Edits to a minibinder against the chaperone CesT

The target was the type III secretion chaperone CesT from Bordetella genomosp. 1.

Target sequence: MGHEAPPVREAVSDRPAWSCVMSLPVPTAFSRMIDQIAAALGQPALPLSDDGICTLVVEDGLVLNLAAEPTGSLLVVFAQLGRIPAAGRLALYGRLLQANGAGAGPCVLGVNRAEDTALISARLPLEGLTMDVFEPWFTRVIEQALAWRTVVAAADAPVARAPAADADAVWLRA

Starting binder sequence: NILMVVERDGDEIRIRQRIKSASQLPQARSNLREVAEFVADRVEEAEGGGLDFDIDVENYRDPDTGRLYVEAIIRIRRL

Computed backbone of the complex, before any changes:
Amino acid sequence: MGHEAPPVREAVSDRPAWSCVMSLPVPTAFSRMIDQIAAALGQPALPLSDDGICTLVVEDGLVLNLAAEPTGSLLVVFAQLGRIPAAGRLALYGRLLQANGAGAGPCVLGVNRAEDTALISARLPLEGLTMDVFEPWFTRVIEQALAWRTVVAAADAPVARAPAADADAVWLRA
Amino acid sequence: NILMVVERDGDEIRIRQRIKSASQLPQARSNLREVAEFVADRVEEAEGGGLDFDIDVENYRDPDTGRLYVEAIIRIRRL
């Protein structure tokens, strides 16, 4: 008459994808920042792609990419805002240029020439960077990216289907 | 703004979020499915079509930390 409870098993399956896949030759300041962001998000680690890019998504579906610039001195955040419609293109380009010229805060607006996609990016020095500096800066980048995504989506034009080029690389770089 | 971690491994994309209590599960699962559908649409648009997607949403608790997570798993099939 045995009533032995089965032993508790550790999860030995290939559970969870959040384990950090690799240490890469990214700058130490970047890795430290990524670790701090992981802690703030309650994650044990944030995965980096083979190119050293950390990818996050906001609840509204905006995909954000974080990387170090090749010199190792700057953190870059970048995101694609959407396709630029043919019929409203000139007006939208003007708005993007005017915003850049007026000093649109931390962000630079542009176009990804491969796919006529609007792009937003922002840079922040990595040396001595703390979460107290990063968090409000990142919040402003997200807010601007969401606002400009709305502007790009509201451009009134028929959407032309663009040929796919390097689809995964473009999405992941954005 | 709620941030979620994205990880891609081949034809599988995982989107993960920590939640602070089980009472958040219904909303968090619904939000994460919508985010996963948006991400899948962007992937299909970037690849020029010809894709089909399976999206599952799971929640689990890390036994070591007690932290609760919701994760969407997007599986890509080529048509």

All structures and outcomes here were predicted computationally, and none was tested by experiment.

The first mutant combined N31A, V35F and Y60W, and it ranked far worse than the starting design, which remained the current lead. On the binder's helix, Val35 had rested against target Val57 and Glu59, and Asn31 had grazed Glu59. Binder Tyr60, in the third strand, had no consistent partner. The mutant could not be placed reliably on the target. Phenylalanine may have been too bulky for the valine's space, but the three edits could not be judged separately.

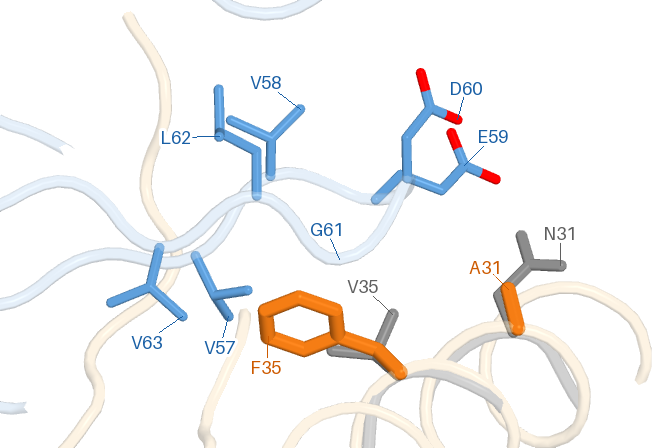
V35F and N31A laid onto the earlier pose near target Val57 and Glu59, with old side chains gray, new ones orange and target residues blue. Dashes in these pictures mark polar contacts in a single prediction; the text goes by what most predictions agree on, which may be fewer bonds.

With R42I, V43T and E45D in the helix, the next mutant ranked about level with the current lead and was not kept. Binder Ile42 brushed target Gly61, Val63 and Gln80, where arginine had made no lasting contact, while shortening Glu45 removed a faint contact with target Arg83. Position 43 stayed out of the interface. Such marginal changes fitted the unchanged ranking.

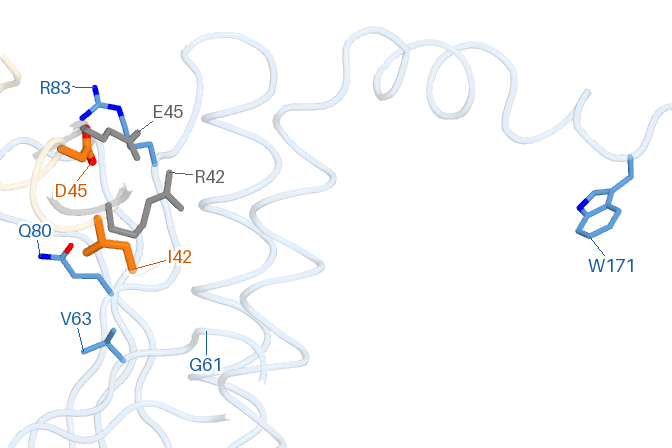
R42I and E45D with target Gly61, Val63, Gln80 and Arg83.

E71L, in the binder's fourth strand, was strongly disfavored by the calculation. Glu71 had made no regular contact with the target, yet replacing its charge with a hydrocarbon side chain left the binding mode uncertain. The contacts did not explain this loss.

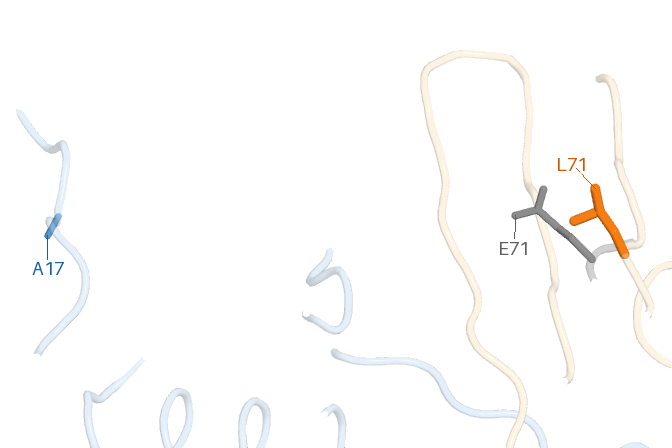
E71L with target Ala17.

M4L made the modelled interaction much weaker. Met4, in the binder's first strand, had formed a backbone hydrogen bond with target Val57 and lain against both Val57 and Glu59. With leucine, no dependable arrangement of the complex emerged. Since leucine offers the same backbone groups and is also hydrophobic, the likely difficulty was its shorter, branched shape.

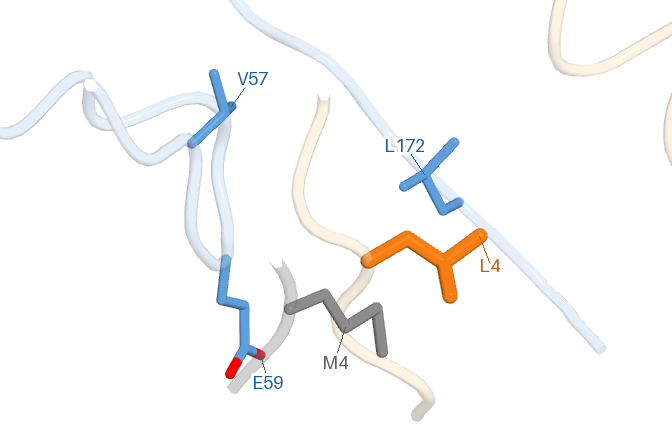
M4L beside target Val57 and Glu59.

The L3R mutant was expected to be a much weaker binder than the current lead. Leu3, also in the first strand, had nestled among target Leu41, Leu56, Val58 and Phe138, and the arginine version had no clear position on the target. Burying a charge among these nonpolar side chains would cost hydration without supplying a counter-charge, which plausibly accounted for the result.

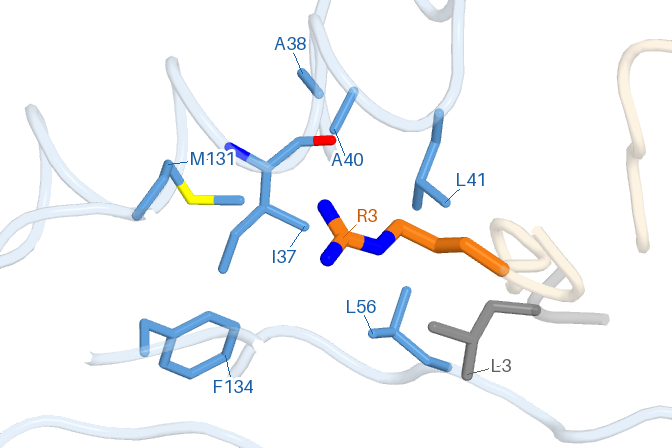
L3R laid onto the earlier pose near target Leu41, Leu56 and Phe134.

R16E, in the second strand, was far inferior by the score. Binder Arg16 had made a hydrogen bond to target Gln43, and after the edit the docking was unresolved. Glutamate is shorter, oppositely charged and unable to donate hydrogen bonds as arginine does. Any of these differences might have mattered.

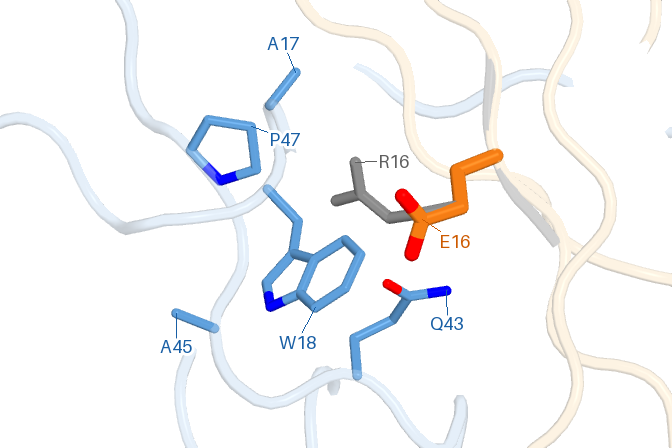
R16E laid onto the earlier pose near target Gln43, Ala45 and Pro47.

A mutant carrying E7Y, E47P and E71G ranked far worse. Of the three binder residues, only Glu7 had consistently met the target, at Pro47, and no trustworthy complex was obtained after the edits. Proline can disrupt a helix and glycine tends to destabilize a strand, so E47P or E71G may have harmed the binder's own fold, though no single edit could be blamed.

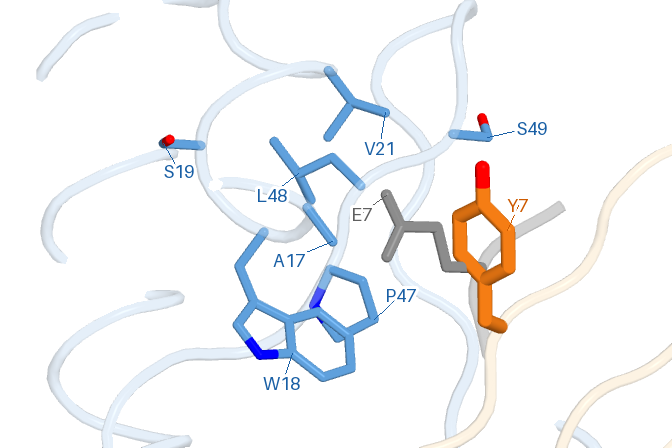
E7Y with target Trp18, Pro47 and Ser49.

The calculation heavily disfavored V6I. Binder Val6, in the first strand, had shared a backbone hydrogen bond with target Thr55 and pressed against Thr55, Leu56 and Val57. Isoleucine still touched all three, but the hydrogen bond disappeared, the binder shifted, and its Asn1 lost contact with target Val58. Extra bulk on a side chain branched so near the backbone may have pried the paired strands apart.

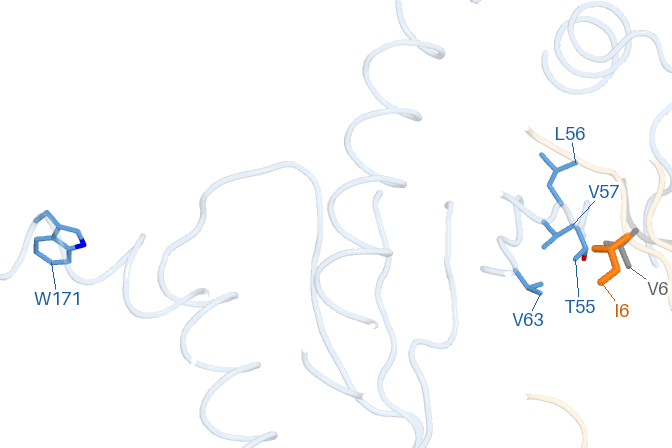
V6I against target Thr55, Leu56 and Val57.

With Y60R, the modelled interaction became far weaker. Binder Tyr60 had shown no persistent target contact, but the mutant lacked a well-defined binding mode. The interface contacts offered no reason, although the aromatic ring might have supported the binder's own sheet.

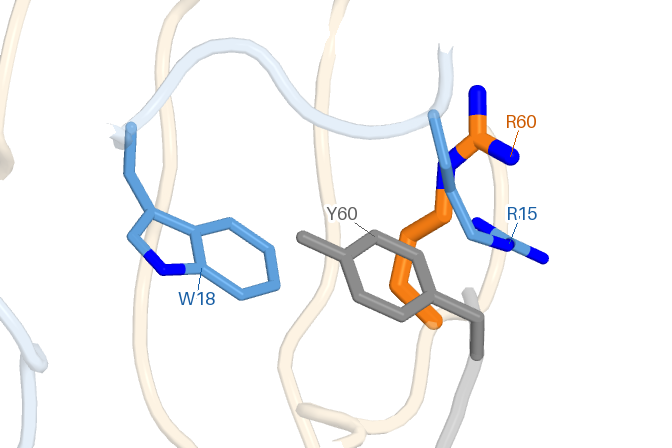
Y60R laid onto the earlier pose, with target Arg15 and Trp18.

The V6M mutant ranked better and became the current lead. Binder Met6 preserved the backbone hydrogen bond to target Thr55 and the packing against Thr55 and Val57, while exchanging Leu56 for Val63. Binder Met4 and Val35 both stopped packing against target Val57, an apparently affordable loss. Unlike isoleucine, methionine is unbranched and flexible, which probably let it reach farther across this hydrophobic surface without disturbing the strand pairing.

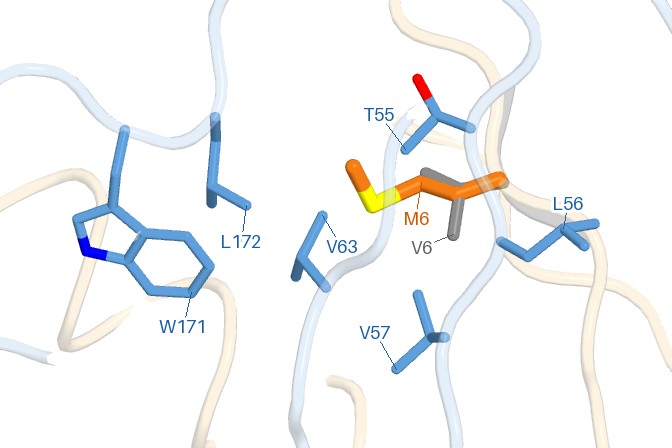
V6M with target Thr55, Val57 and Val63.

Adding Y60F, R67T and E71W gave a mutant that scored as far inferior to the new lead. Binder Arg67, in the fourth strand, had leaned on target Gly42, whereas Tyr60 and Glu71 had no stable target partners. The mutant's placement was uncertain. Threonine may have been too short to reach that target loop, but single edits at 60 and 71 had already been damaging, so the cause stayed open.

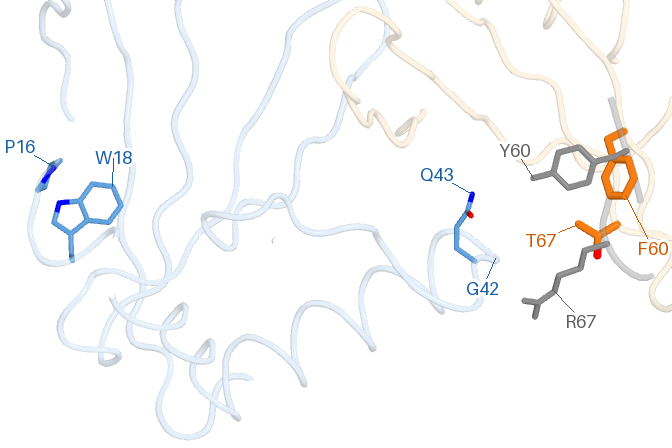
R67T and Y60F with target Pro16, Trp18, Gly42 and Gln43.

N1P strengthened the modelled interaction and was carried forward alongside V6M. At the binder's amino terminus, Asn1 had only skimmed target Val58, Ile142 and Leu146. Proline settled against Ile142, on a target helix, and the binder shifted position. A compact, largely nonpolar ring presumably suited this greasy patch better than a polar amide.

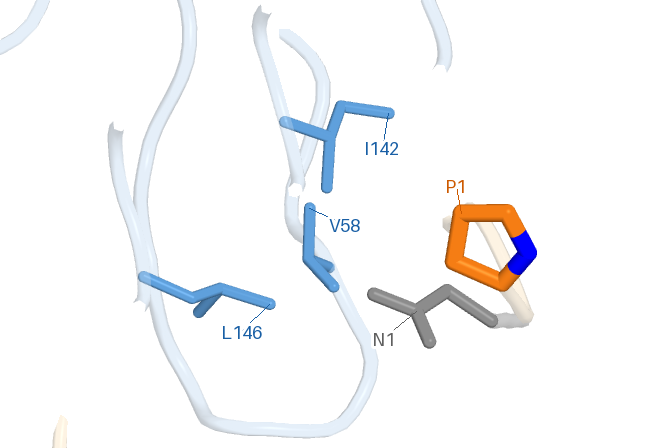
N1P near target Val58, Ile142 and Leu146.

Together, M6H, E7Y and V35H were expected to give a much weaker binder. In the current lead, Met6 had covered target Thr55, Val57 and Val63, Glu7 had met target Pro47, and Val35 had met target Glu59. No reliable complex remained. Polar histidine rings may have been poor substitutes for two hydrophobic side chains, although E7Y, present in an earlier losing combination, could also have contributed.

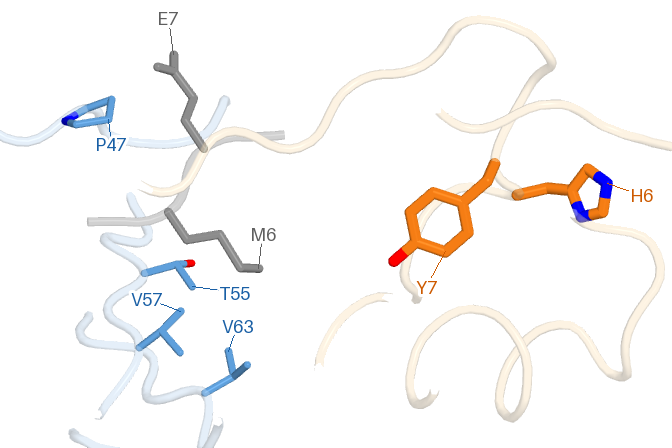
M6H and E7Y laid onto the earlier pose, with target Pro47, Thr55, Val57 and Val63.

L3F ranked far worse than the current lead. Binder Phe3 retained the leucine's contacts with target Leu41, Val58 and Phe138 and extended to Ile142, but binder Pro1 lost its own contact with Ile142. The larger ring may have crowded the site and displaced the proline. Taken with L3R, this suggested that size mattered here as well as hydrophobicity.

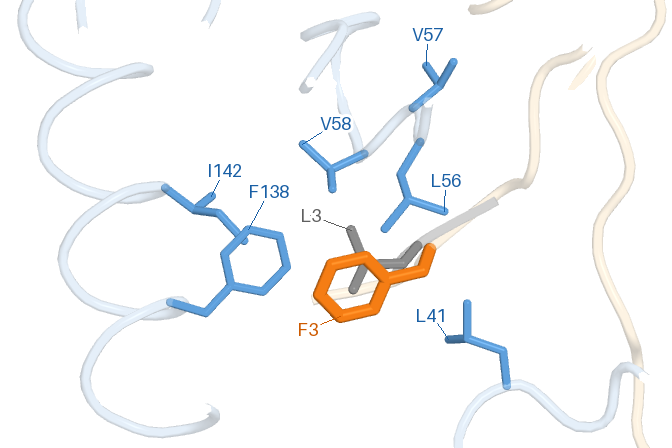
L3F among target Leu41, Val58, Phe138 and Ile142.

The R16H mutant was inferior by the score and was set aside. Histidine formed a hydrogen bond to target Gln43 just as arginine had, so the contacts did not account for the decline. Keeping that bond was evidently not enough to keep the ranking.

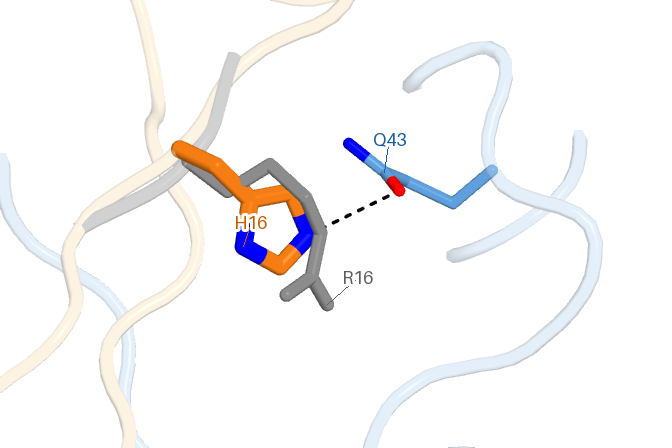
R16H beside target Gln43, with the old binder laid onto the new pose.

E7Q left the modelled interaction essentially unchanged, and the current lead kept Glu7. Both side chains lay against target Pro47. Because glutamine has nearly the shape of glutamate but is neutral, the negative charge seemed to matter little to this contact.

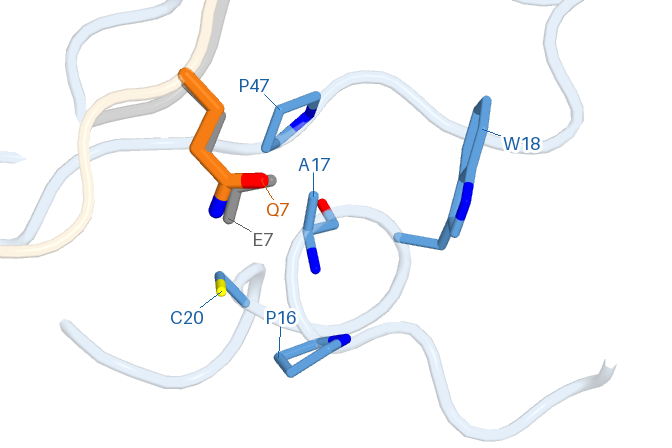
E7Q near target Trp18 and Pro47, with the old binder laid onto the new pose.

The combination of R16W, A46V and T65N was favored by the calculation, and all three edits were kept. Binder Trp16 maintained a hydrogen bond to target Gln43 and added packing against Pro47. In the binder's helix, position 46 traded a glancing contact with target Arg83 for equally light ones with Gln80 and Glu115. Binder Asn65, in a loop, just reached target Pro44, where threonine had made no regular contact. Aromatic rings often stack well on proline, making Trp16 a plausible contributor, but no mutant isolated its effect.

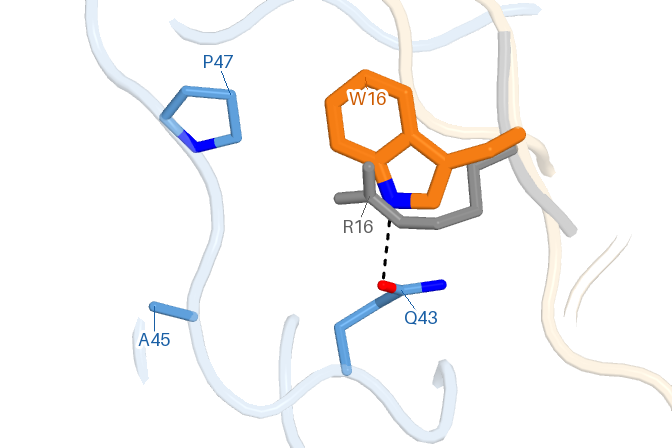
R16W with target Gln43, Ala45 and Pro47.

That mutant was the best design overall. It carried N1P, V6M, R16W, A46V and T65N, ranked far better than the start, and had a confidently predicted interface.

Final binder sequence: PILMVMERDGDEIRIWQRIKSASQLPQARSNLREVAEFVADRVEEVEGGGLDFDIDVENYRDPDNGRLYVEAIIRIRRL

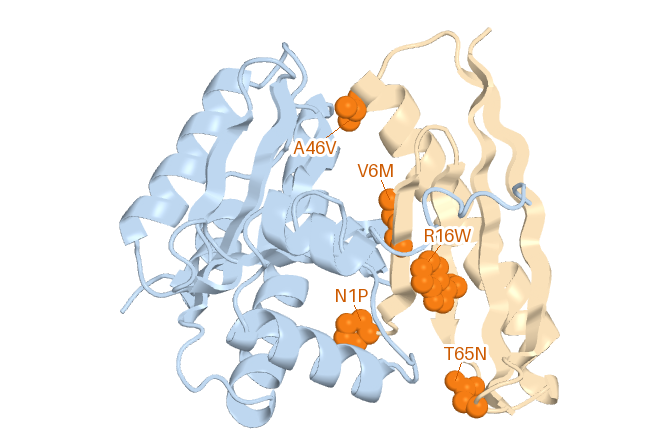
The whole final complex, with the target pale blue, the binder pale orange and the side chains that differ from the start as orange spheres.

For this target, the predictions favored a binder that paired with the target's strand, with backbone hydrogen bonds from Ile2, Met4 and Met6 to target Glu59, Val57 and Thr55, respectively. The nonpolar side chains along this stretch appeared to need particular shapes. Proline was preferred at position 1 against target Ile142, leucine at 3 among target Leu41, Val58 and Phe138, and flexible, unbranched methionine at 4 and 6.

On the target loop from Gly42 to Pro47, the favored design placed Val5 against Gln43, Leu46 and Pro47, and accepted glutamate or glutamine at position 7. At 16 it carried tryptophan, which could both hydrogen bond and pack, although that edit was only tested with two others. Binder Arg18 lay against target Gly42, whose backbone made hydrogen bonds with binder Arg67 and Tyr69. The binder's helix completed the interface, with Asn31 and Val35 at target Glu59, Phe38 at target Gly61, and Glu45 at target Arg83.

The predictions disfavored arginine or phenylalanine at binder position 3, leucine at 4, isoleucine at 6, and glutamate or histidine at 16. They also favored leaving binder Tyr60 and Glu71 alone, since every mutant that altered either ranked far worse, even though neither residue had a consistent contact with the target.